User: I'm studying a 72-residue minibinder designed against a phage tail assembly protein from Enterobacterales, and I'd like to know what makes it better or worse.
The target sequence, which may be one domain of the protein, is: MEKHALLYGVKVGDKVHTDFMVRIPVVRDTIEALRLTDEACGTTEGAAAGMYYRVAVMAQAITALGDLPKEAITPELLLDELNDDDFDIIDAQIEAIKKKRMDSNSSSAVTEPSSSPSDGTASASSKSAE
The starting binder sequence is: GLEEEAELYVVASFYLARRLRGFDREGDREMYDYVLEHYQNLMRAFQRFLRENPELRPFAEERIREERRRSQ

Folding the sequences together gives this model.
Amino acid sequence: MEKHALLYGVKVGDKVHTDFMVRIPVVRDTIEALRLTDEACGTTEGAAAGMYYRVAVMAQAITALGDLPKEAITPELLLDELNDDDFDIIDAQIEAIKKKRMDSNSSSAVTEPSSSPSDGTASASSKSAE
Amino acid sequence: GLEEEAELYVVASFYLARRLRGFDREGDREMYDYVLEHYQNLMRAFQRFLRENPELRPFAEERIREERRRSQ
């Protein structure tokens, strides 16, 4: 796992934590986030419960956030301190890890040059920037 | 046990589906795409669970019907 940086970071006390590491969330993280949401919001439907779920999944997937202990990385912390741009950065990193794992399994497929004459090495091939 | 796990899959799938409809109605494409991926992963895991435990399929289908009625 590699460390990555947030744009704004998460403030706890006087510290702003900007380095993070994530793993790919698995279905158990989704189920756990739903349980946390049910406990915190009850069975209420609506935007508040949906927001809680959103940040609860993120809290499960974050393996490091600055020097915070894992148990401090809670849905409430993220609801109060994580902005939308940083949420997207974390989500994008999770997607990047998924793609790297798939490419590693396929061994070198990621460096395949454009072989289609009509394709011209456009979109997906350019992601091989290392 | 396994029946409890199957029920968690069902409840989670309906919750996520409801969130997708909400984000779609609100026009929040970013959150829609975010939740859609979680929903797809959950459904893939659920189908795998049912493949590995085929005797639970009627139980899961009954719980799906119950949850559909609750969500209506």
């Amino acid at each position: 796992m590699e460390k990555h940086a947030l744009l704004y970071g998460v403030k706890v006390g006087d510290k702003v934590h900007t380095d993070f590491m994530v793993r790919i969330p698995v279905v158990r993280d989704t189920i756990e986030a739903l349980r946390l949401t049910d406990e915190a919001c009850g069975t209420t439907e609506g935007a508040a419960a949906g927001m809680y779920y959103r940040v609860a999944v993120m809290a499960q997937a974050i393996t490091a956030l600055g020097d915070l202990p894992k148990e401090a990385i809670t849905p409430e912390l993220l609801l109060d301190e994580l902005n939308d741009d940083d949420f997207d950065i974390i989500d994008a990193q999770i997607e990047a890890i998924k793609k790297k794992r798939m490419d590693s399994n396929s061994s070198s497929a990621v460096t395949e040059p454009s072989s289609s004459p009509s394709d011209g090495t456009a979109s997906a091939s350019s992601k091989s920037a290392e | 046990g396994l029946e409890e796990e199957a029920e968690l899959y069902v409840v989670a799938s309906f919750y996520l589906a409801r969130r997708l409809r909400g984000f779609d109605r609100e026009g929040d494409r970013e959150m829609y795409d975010y939740v859609l991926e979680h929903y797809q992963n959950l459904m893939r895991a659920f189908q795998r669970f049912l493949r590995e435990n085929p005797e639970l399929r009627p139980f899961a289908e009954e719980r799906i019907r119950e949850e559909r009625r609750r969500s209506q």
How does this design sit on the target?

Model: It uses two helices. On helix 1, the binder's Leu8 and Tyr9 lie against the target's Ile31 and Val27, Tyr15 rests on Leu34, and Arg18 forms a salt bridge with Glu45. On helix 2, the binder's Met31 and Tyr34 cover the target's Arg54, His38 hydrogen-bonds to Tyr53 and rests on Val57, and Ala45 touches Val27. The binder's Glu37 pairs with Lys98, though the target's Glu95, of like charge, is close by. Structures and binding effects here are all computed estimates, and only experiments could confirm them. Each change is judged against the baseline, the best design so far.

User: Then let me start on helix 2, where Tyr34 covers the target's Arg54. Does step 1, Y34N, bind more or less avidly than the baseline?

Model: Less avidly, by prediction, so the baseline stays. Tyr34 lays an aromatic ring over the target's Arg54. Asn is small and polar and offers no such surface, which may be why the model no longer settles on a clear placement for the binder.

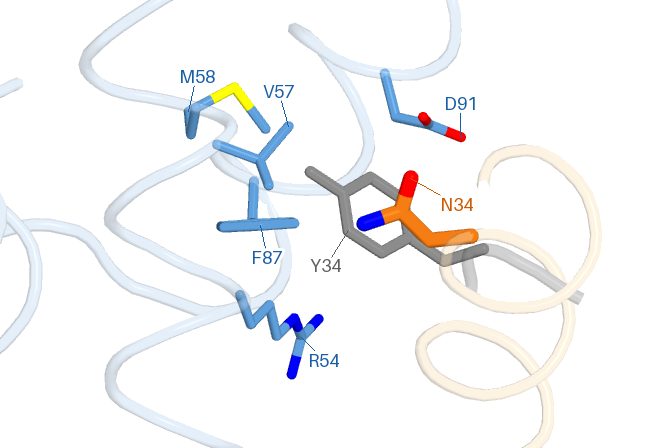
Y34N beside the target's Arg54 and Val57, with the old side chain in gray, the new one in orange and the target in blue. Throughout, dashed lines are the polar contacts of just the one model drawn; the text goes by what most predictions agree on, which may be fewer bonds.

User: Step 2 keeps the ring at that position and drops only the hydroxyl: Y34F. Is it a stronger binder than the baseline?

Model: No, weaker, the model predicts, and the baseline is unchanged. Phe could still cover the target's Arg54, yet the placement again becomes uncertain. The ring alone seems not to be enough, so Tyr's hydroxyl probably matters, though the contacts don't show how.

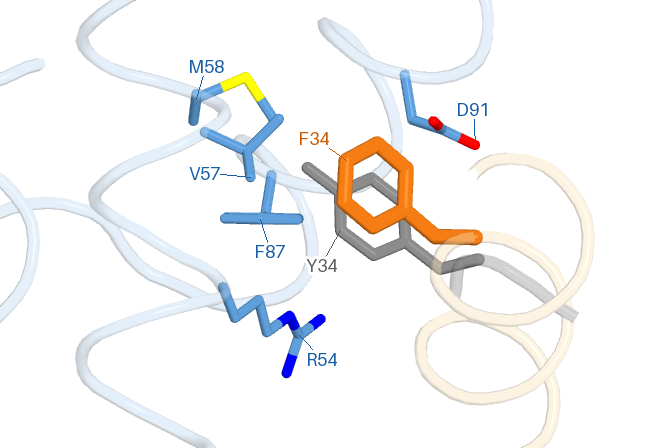
Y34F beside the target's Arg54 and Val57.

User: Over to helix 1, where Tyr15 rests on the target's Leu34. Does step 3, Y15I, push the affinity up or down?

Model: Up, according to the prediction, and Y15I joins the baseline. The binder shifts in its modelled pose, and Ile15 now lies against the target's Thr44, where Tyr15 had touched Leu34. A compact, greasy side chain may suit this spot better than a large ring with a polar end.

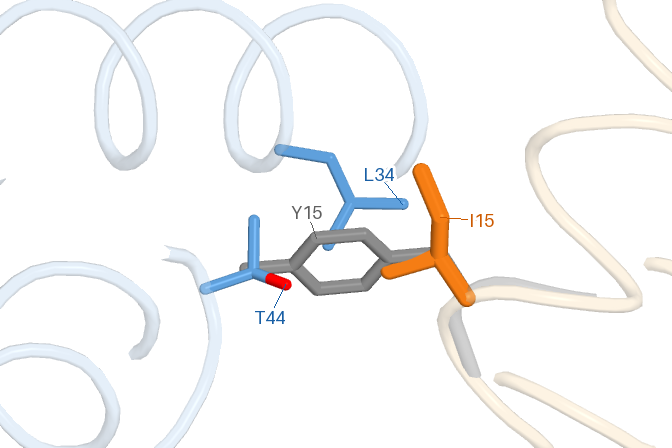
Y15I near the target's Leu34 and Thr44.

User: Step 4 is Y39N, on helix 2. Tyr39 only grazes the target's Thr121. Is the new version predicted to bind more avidly, or less?

Model: Less avidly, and by a large predicted margin, so the baseline holds. The model loses its clear placement of the binder. So light a touch on Thr121 can't account for that. Perhaps Tyr39's bulk helps hold the binder itself in shape, but that is a guess.

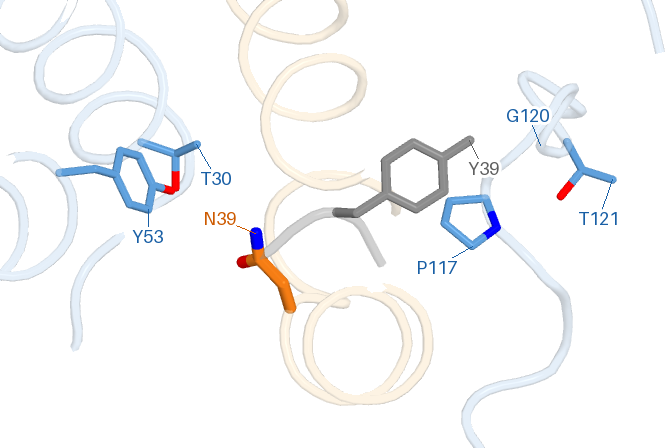
Y39N near the target's Tyr53 and Thr121.

User: Step 5 is F23Y, near the end of helix 1. Phe23 has no lasting contact with the target. Does adding a hydroxyl make a stronger binder?

Model: Yes, much stronger by prediction, and F23Y is carried forward. The contacts explain little of it: Tyr23 just brushes the target's Gly50, the pose shifts, and the binder's Met31 even gives up its contact with Arg54. The added hydroxyl is the only chemical difference, so it presumably helps in a way the contact list misses.

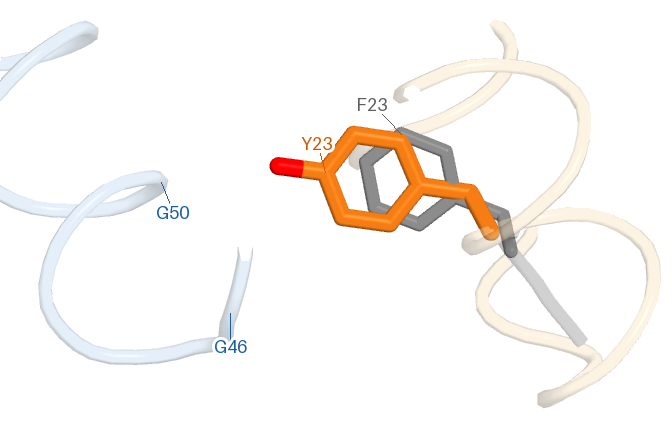
F23Y near the target's Gly46 and Gly50.

User: Step 6, L42E, puts a charge on helix 2 where Leu42 sits against the target's Val27 and Ile31. Up or down?

Model: Down, and steeply, in the model's estimate; the baseline stays. Leu42 meets two greasy target residues with a greasy side chain of its own. Glu brings a negative charge that neither Val27 nor Ile31 can satisfy, which probably explains why no clear placement survives.

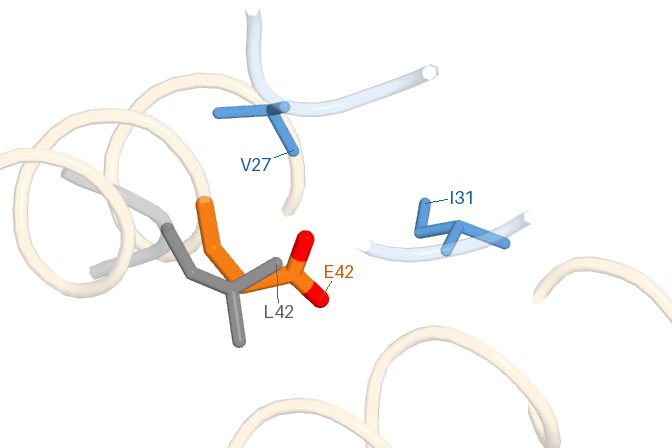
L42E facing the target's Val27 and Ile31.

User: In step 7, Q40F, a polar helix 2 residue without steady target contact becomes aromatic. Does the binder hold on more avidly than the baseline, or less?

Model: About equally, the model predicts, so the change isn't kept. Phe40 finds no steady partner on the target either. The pose does shift, and the binder's Arg19 gains a contact with Thr44, including a hydrogen bond to that residue's backbone, but this brings no predicted gain overall.

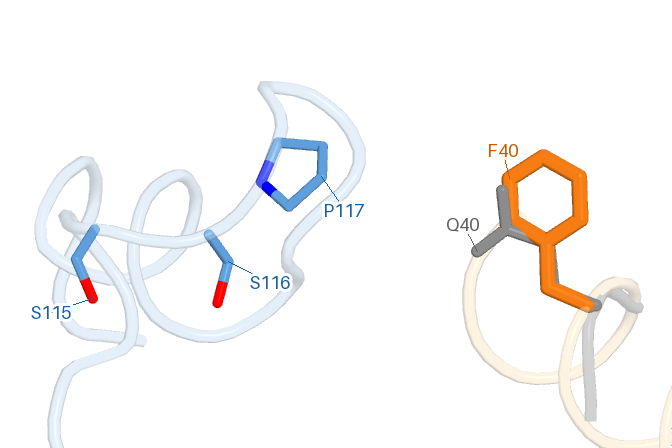
Q40F near the target's Ser115, Ser116 and Pro117.

User: Step 8 is R18K, on helix 1, where Arg18 pairs with the target's Glu45. Is the Lys version stronger?

Model: No, roughly equivalent by prediction, and the baseline keeps Arg18. Lys18 also lies against Glu45 and forms the salt bridge. What the two side chains share is a positive charge, and that seems to be what this spot needs.

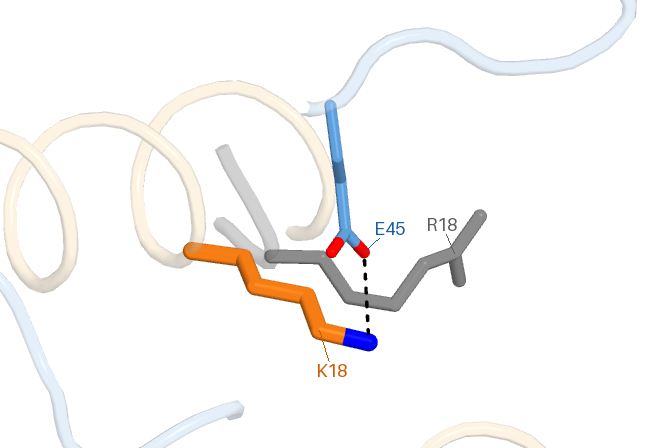
R18K beside the target's Glu45.

User: Step 9 trims a ring on helix 1 that makes no steady contact with the target: F14L. Which way does the affinity go?

Model: Neither way to speak of, in the prediction, so the baseline is unchanged. Leu14 has no steady target contact either, although the pose shifts a little. Both side chains are greasy, and with no partner on the target, the swap has little to alter at the interface.

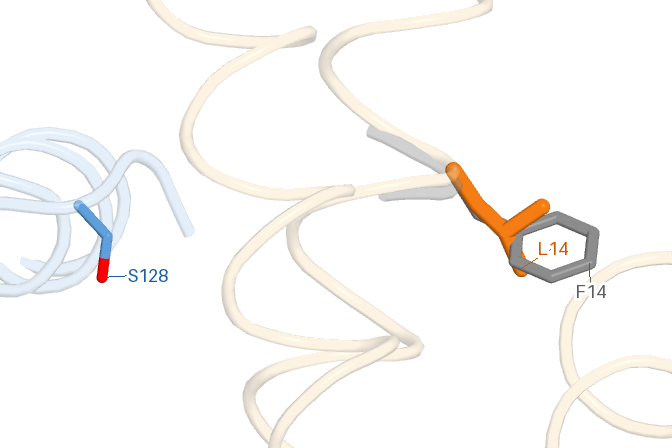
F14L near the target's Ser128.

User: Step 10 returns to position 15. In the current baseline, Ile15 touches both Leu34 and Thr44 of the target. Does I15Y bind more avidly or less?

Model: Less avidly, by a wide predicted margin, so Ile15 stays. Tyr15 touches the same two target residues, so the contact list alone doesn't explain the drop. It does agree with step 3, where Ile was favored over Tyr: the bulkier, more polar-tipped ring probably fits poorly here.

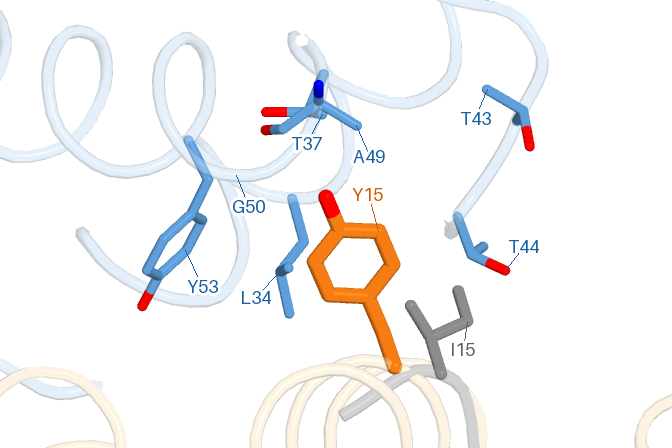
I15Y among the target's Leu34, Thr44 and Tyr53.

User: On helix 2, Glu30 forms a salt bridge with the target's Arg54. Is step 11, E30Y, a stronger binder?

Model: No, far weaker by prediction, and the baseline stands. Tyr30 has no negative charge to offer Arg54, and it ends up without a steady target contact. Losing that charge pairing is the likeliest reason for the fall.

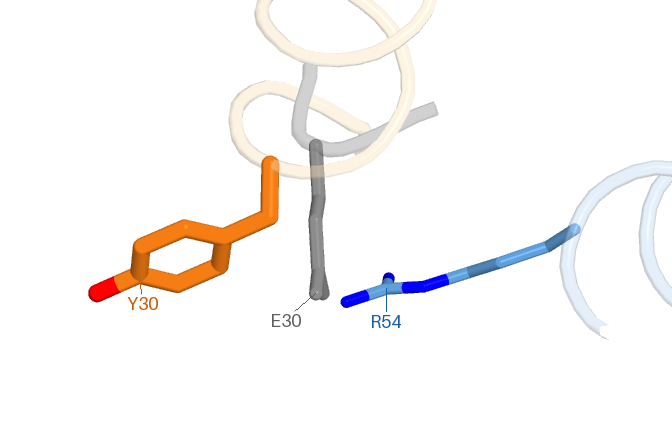
E30Y beside the target's Arg54.

User: Step 12, E37R, reverses a charge on helix 2. Glu37 pairs with the target's Lys98 but sits near its Glu95. Does the swap raise or lower the affinity?

Model: It lowers it, the model predicts, so Glu37 remains. Arg37 could in principle have paired with the target's Glu95, but it makes no steady contact at all. The salt bridge with Lys98 is gone, and two positive charges would tend to repel, so the pairing appears to be worth more than the nearby like charge costs.

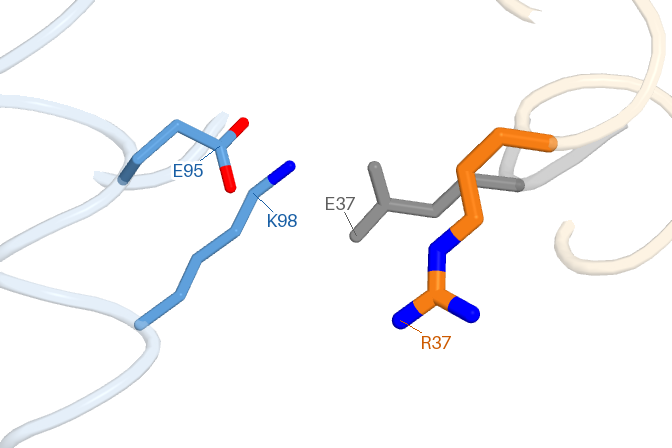
E37R near the target's Glu95 and Lys98.

User: Step 13 goes back to position 23, where Tyr23 brushes the target's Gly50. If Y23A cuts the side chain down to Ala, is binding more or less avid?

Model: Less avid, by prediction, and Tyr23 is retained. Ala23 has no steady contact with the target. The touch on Gly50 was slight, so its loss can explain only part of this at most, but the result fits step 5 in favoring Tyr here.

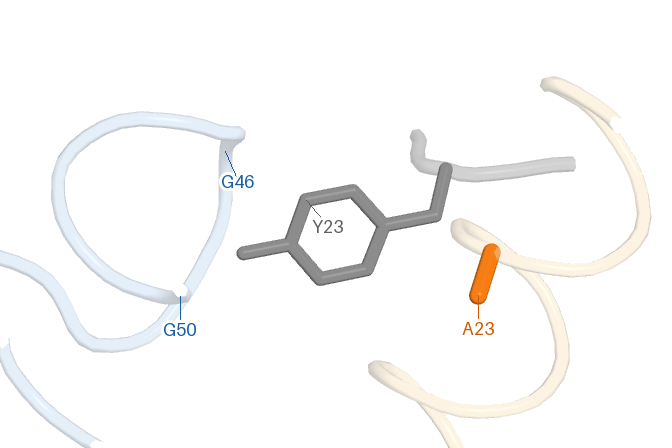
Y23A near the target's Gly46 and Gly50.

User: Step 14, R19M, swaps a charged helix 1 side chain for a greasy one. Arg19 lies against the target's Tyr53. Is the Met version stronger than the baseline?

Model: Yes, by a large predicted margin, and R19M enters the baseline. Met19 keeps the contact with Tyr53 and adds Leu34 and Thr44, while the binder's Leu16 gains Thr30 as the pose shifts. A flexible, uncharged side chain probably suits this mostly greasy surface better than Arg.

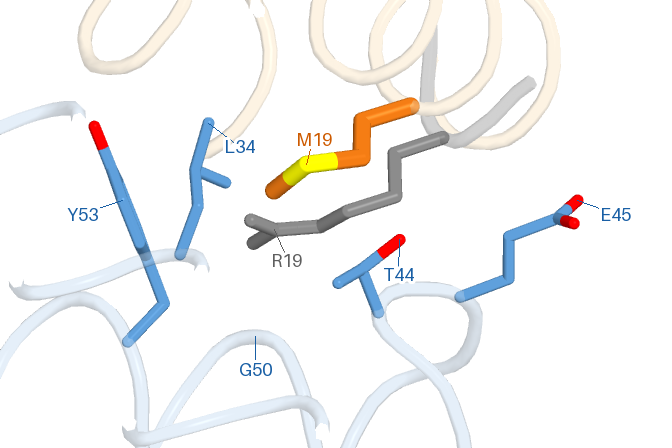
R19M among the target's Leu34, Thr44 and Tyr53.

User: Step 15 is M31H, on helix 2, where Met31 now rests on the target's Gly50. Up or down?

Model: Down, the model estimates, so Met31 stays. His31 keeps Gly50 and also reaches Arg54, so it actually touches more of the target. More contact isn't better contact here; swapping a greasy side chain for a more polar one may be what costs it.

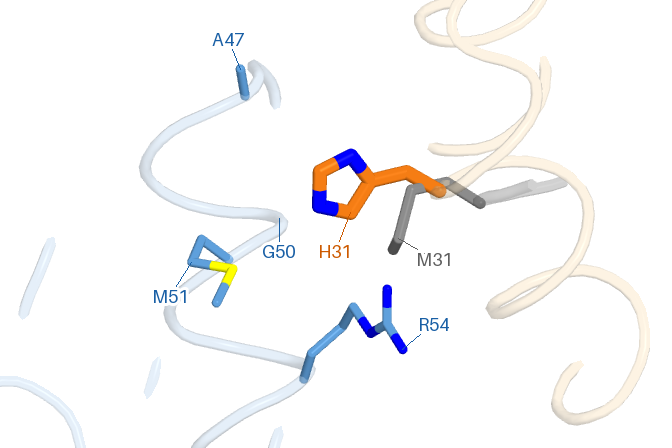
M31H near the target's Gly50 and Arg54.

User: For step 16, position 15 gets another greasy side chain: I15L. Does it grip more avidly than the baseline, or less?

Model: About equally, in the prediction, so Ile15 is kept. Leu15 touches the target's Leu34 and Thr44 just as Ile15 does. With the shifted pose, the binder's Arg18 loses its salt bridge with Glu45 and Met19 its contact with Leu34, yet no overall penalty appears. Either compact, greasy side chain seems acceptable.

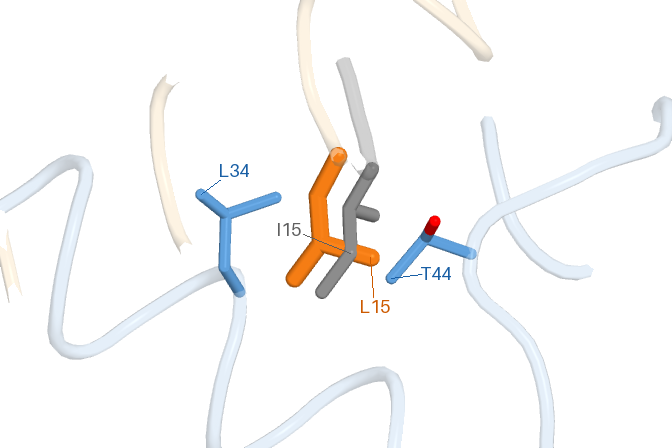
I15L beside the target's Leu34 and Thr44.

User: Step 17 is E5N, early in helix 1. Glu5 lightly touches the target's Arg28. Is the neutral version stronger or weaker?

Model: Neither; the two are predicted to be about equivalent, and the baseline is unchanged. Asn5 makes the same light touch. Glu could attract Arg28 through its charge, but no salt bridge forms in the model, so there is little to lose.

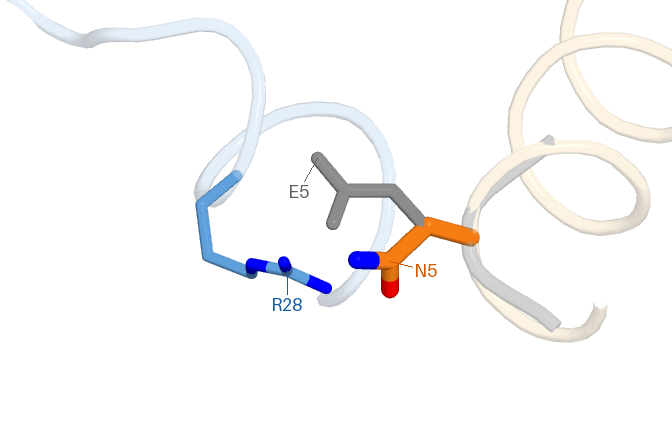
E5N near the target's Arg28.

User: Step 18 is L50M, toward the far end of helix 2, at a residue with no steady target contact. Which way does this one push the affinity?

Model: Neither direction, by prediction, so Leu50 stays. Met50 has no steady contact with the target either, and one greasy side chain replaces another of similar size.

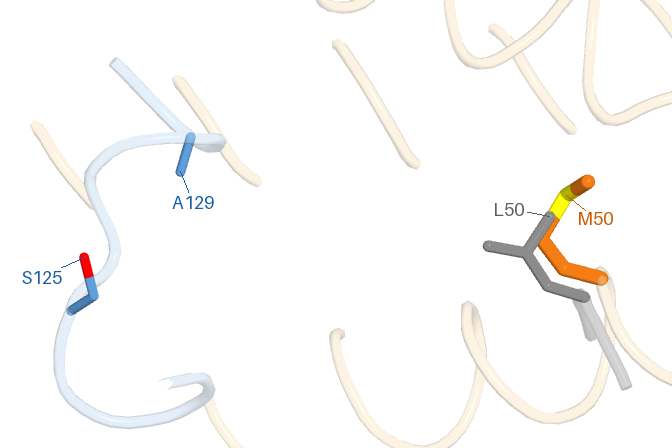
L50M near the target's Ser125 and Ala129.

User: Where does that leave the design?

Model: The best design is the baseline after step 14. It differs from the start by Y15I, F23Y and R19M, and is predicted to bind far more strongly.
Its sequence is: GLEEEAELYVVASFILARMLRGYDREGDREMYDYVLEHYQNLMRAFQRFLRENPELRPFAEERIREERRRSQ

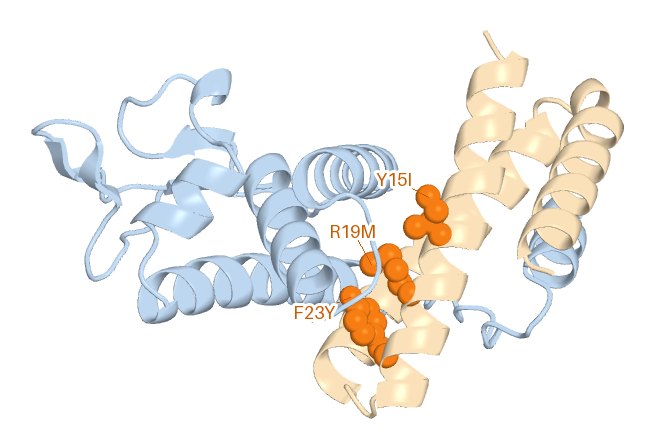
The whole final complex, with the target in pale blue, the binder in pale orange and the changed side chains as orange spheres.

User: So what does this target want from a binder?

Model: The predictions favor greasy side chains along the middle of the interface. Position 42 should stay greasy against the target's Val27 and Ile31, since Glu fails badly there. Position 15 wants a compact aliphatic: Ile and Leu do equally well, while Tyr loses to Ile both times they are compared. At position 19, Met beats Arg by spreading over Leu34, Thr44 and Tyr53, and at 31, Met is favored over His.

Around that core, charges should match the target's. Glu30 answers Arg54, Glu37 answers Lys98, and either Arg or Lys at 18 answers Glu45. Removing the charge at 30 or reversing it at 37 is predicted to hurt.

Three tyrosines deserve care. Tyr34 outdoes both Asn and Phe beside Arg54, Tyr23 outdoes both Phe and Ala, and replacing Tyr39 with Asn is very costly. At 23 and 39 the contacts don't show why, so those are patterns to respect rather than mechanisms to rely on.

Positions 5, 14, 40 and 50 tolerated the single swap tried at each, so they look like poor places to seek gains. Above all, avoid putting a charge against the Val27 and Ile31 patch, and don't judge a change by how many target residues it touches.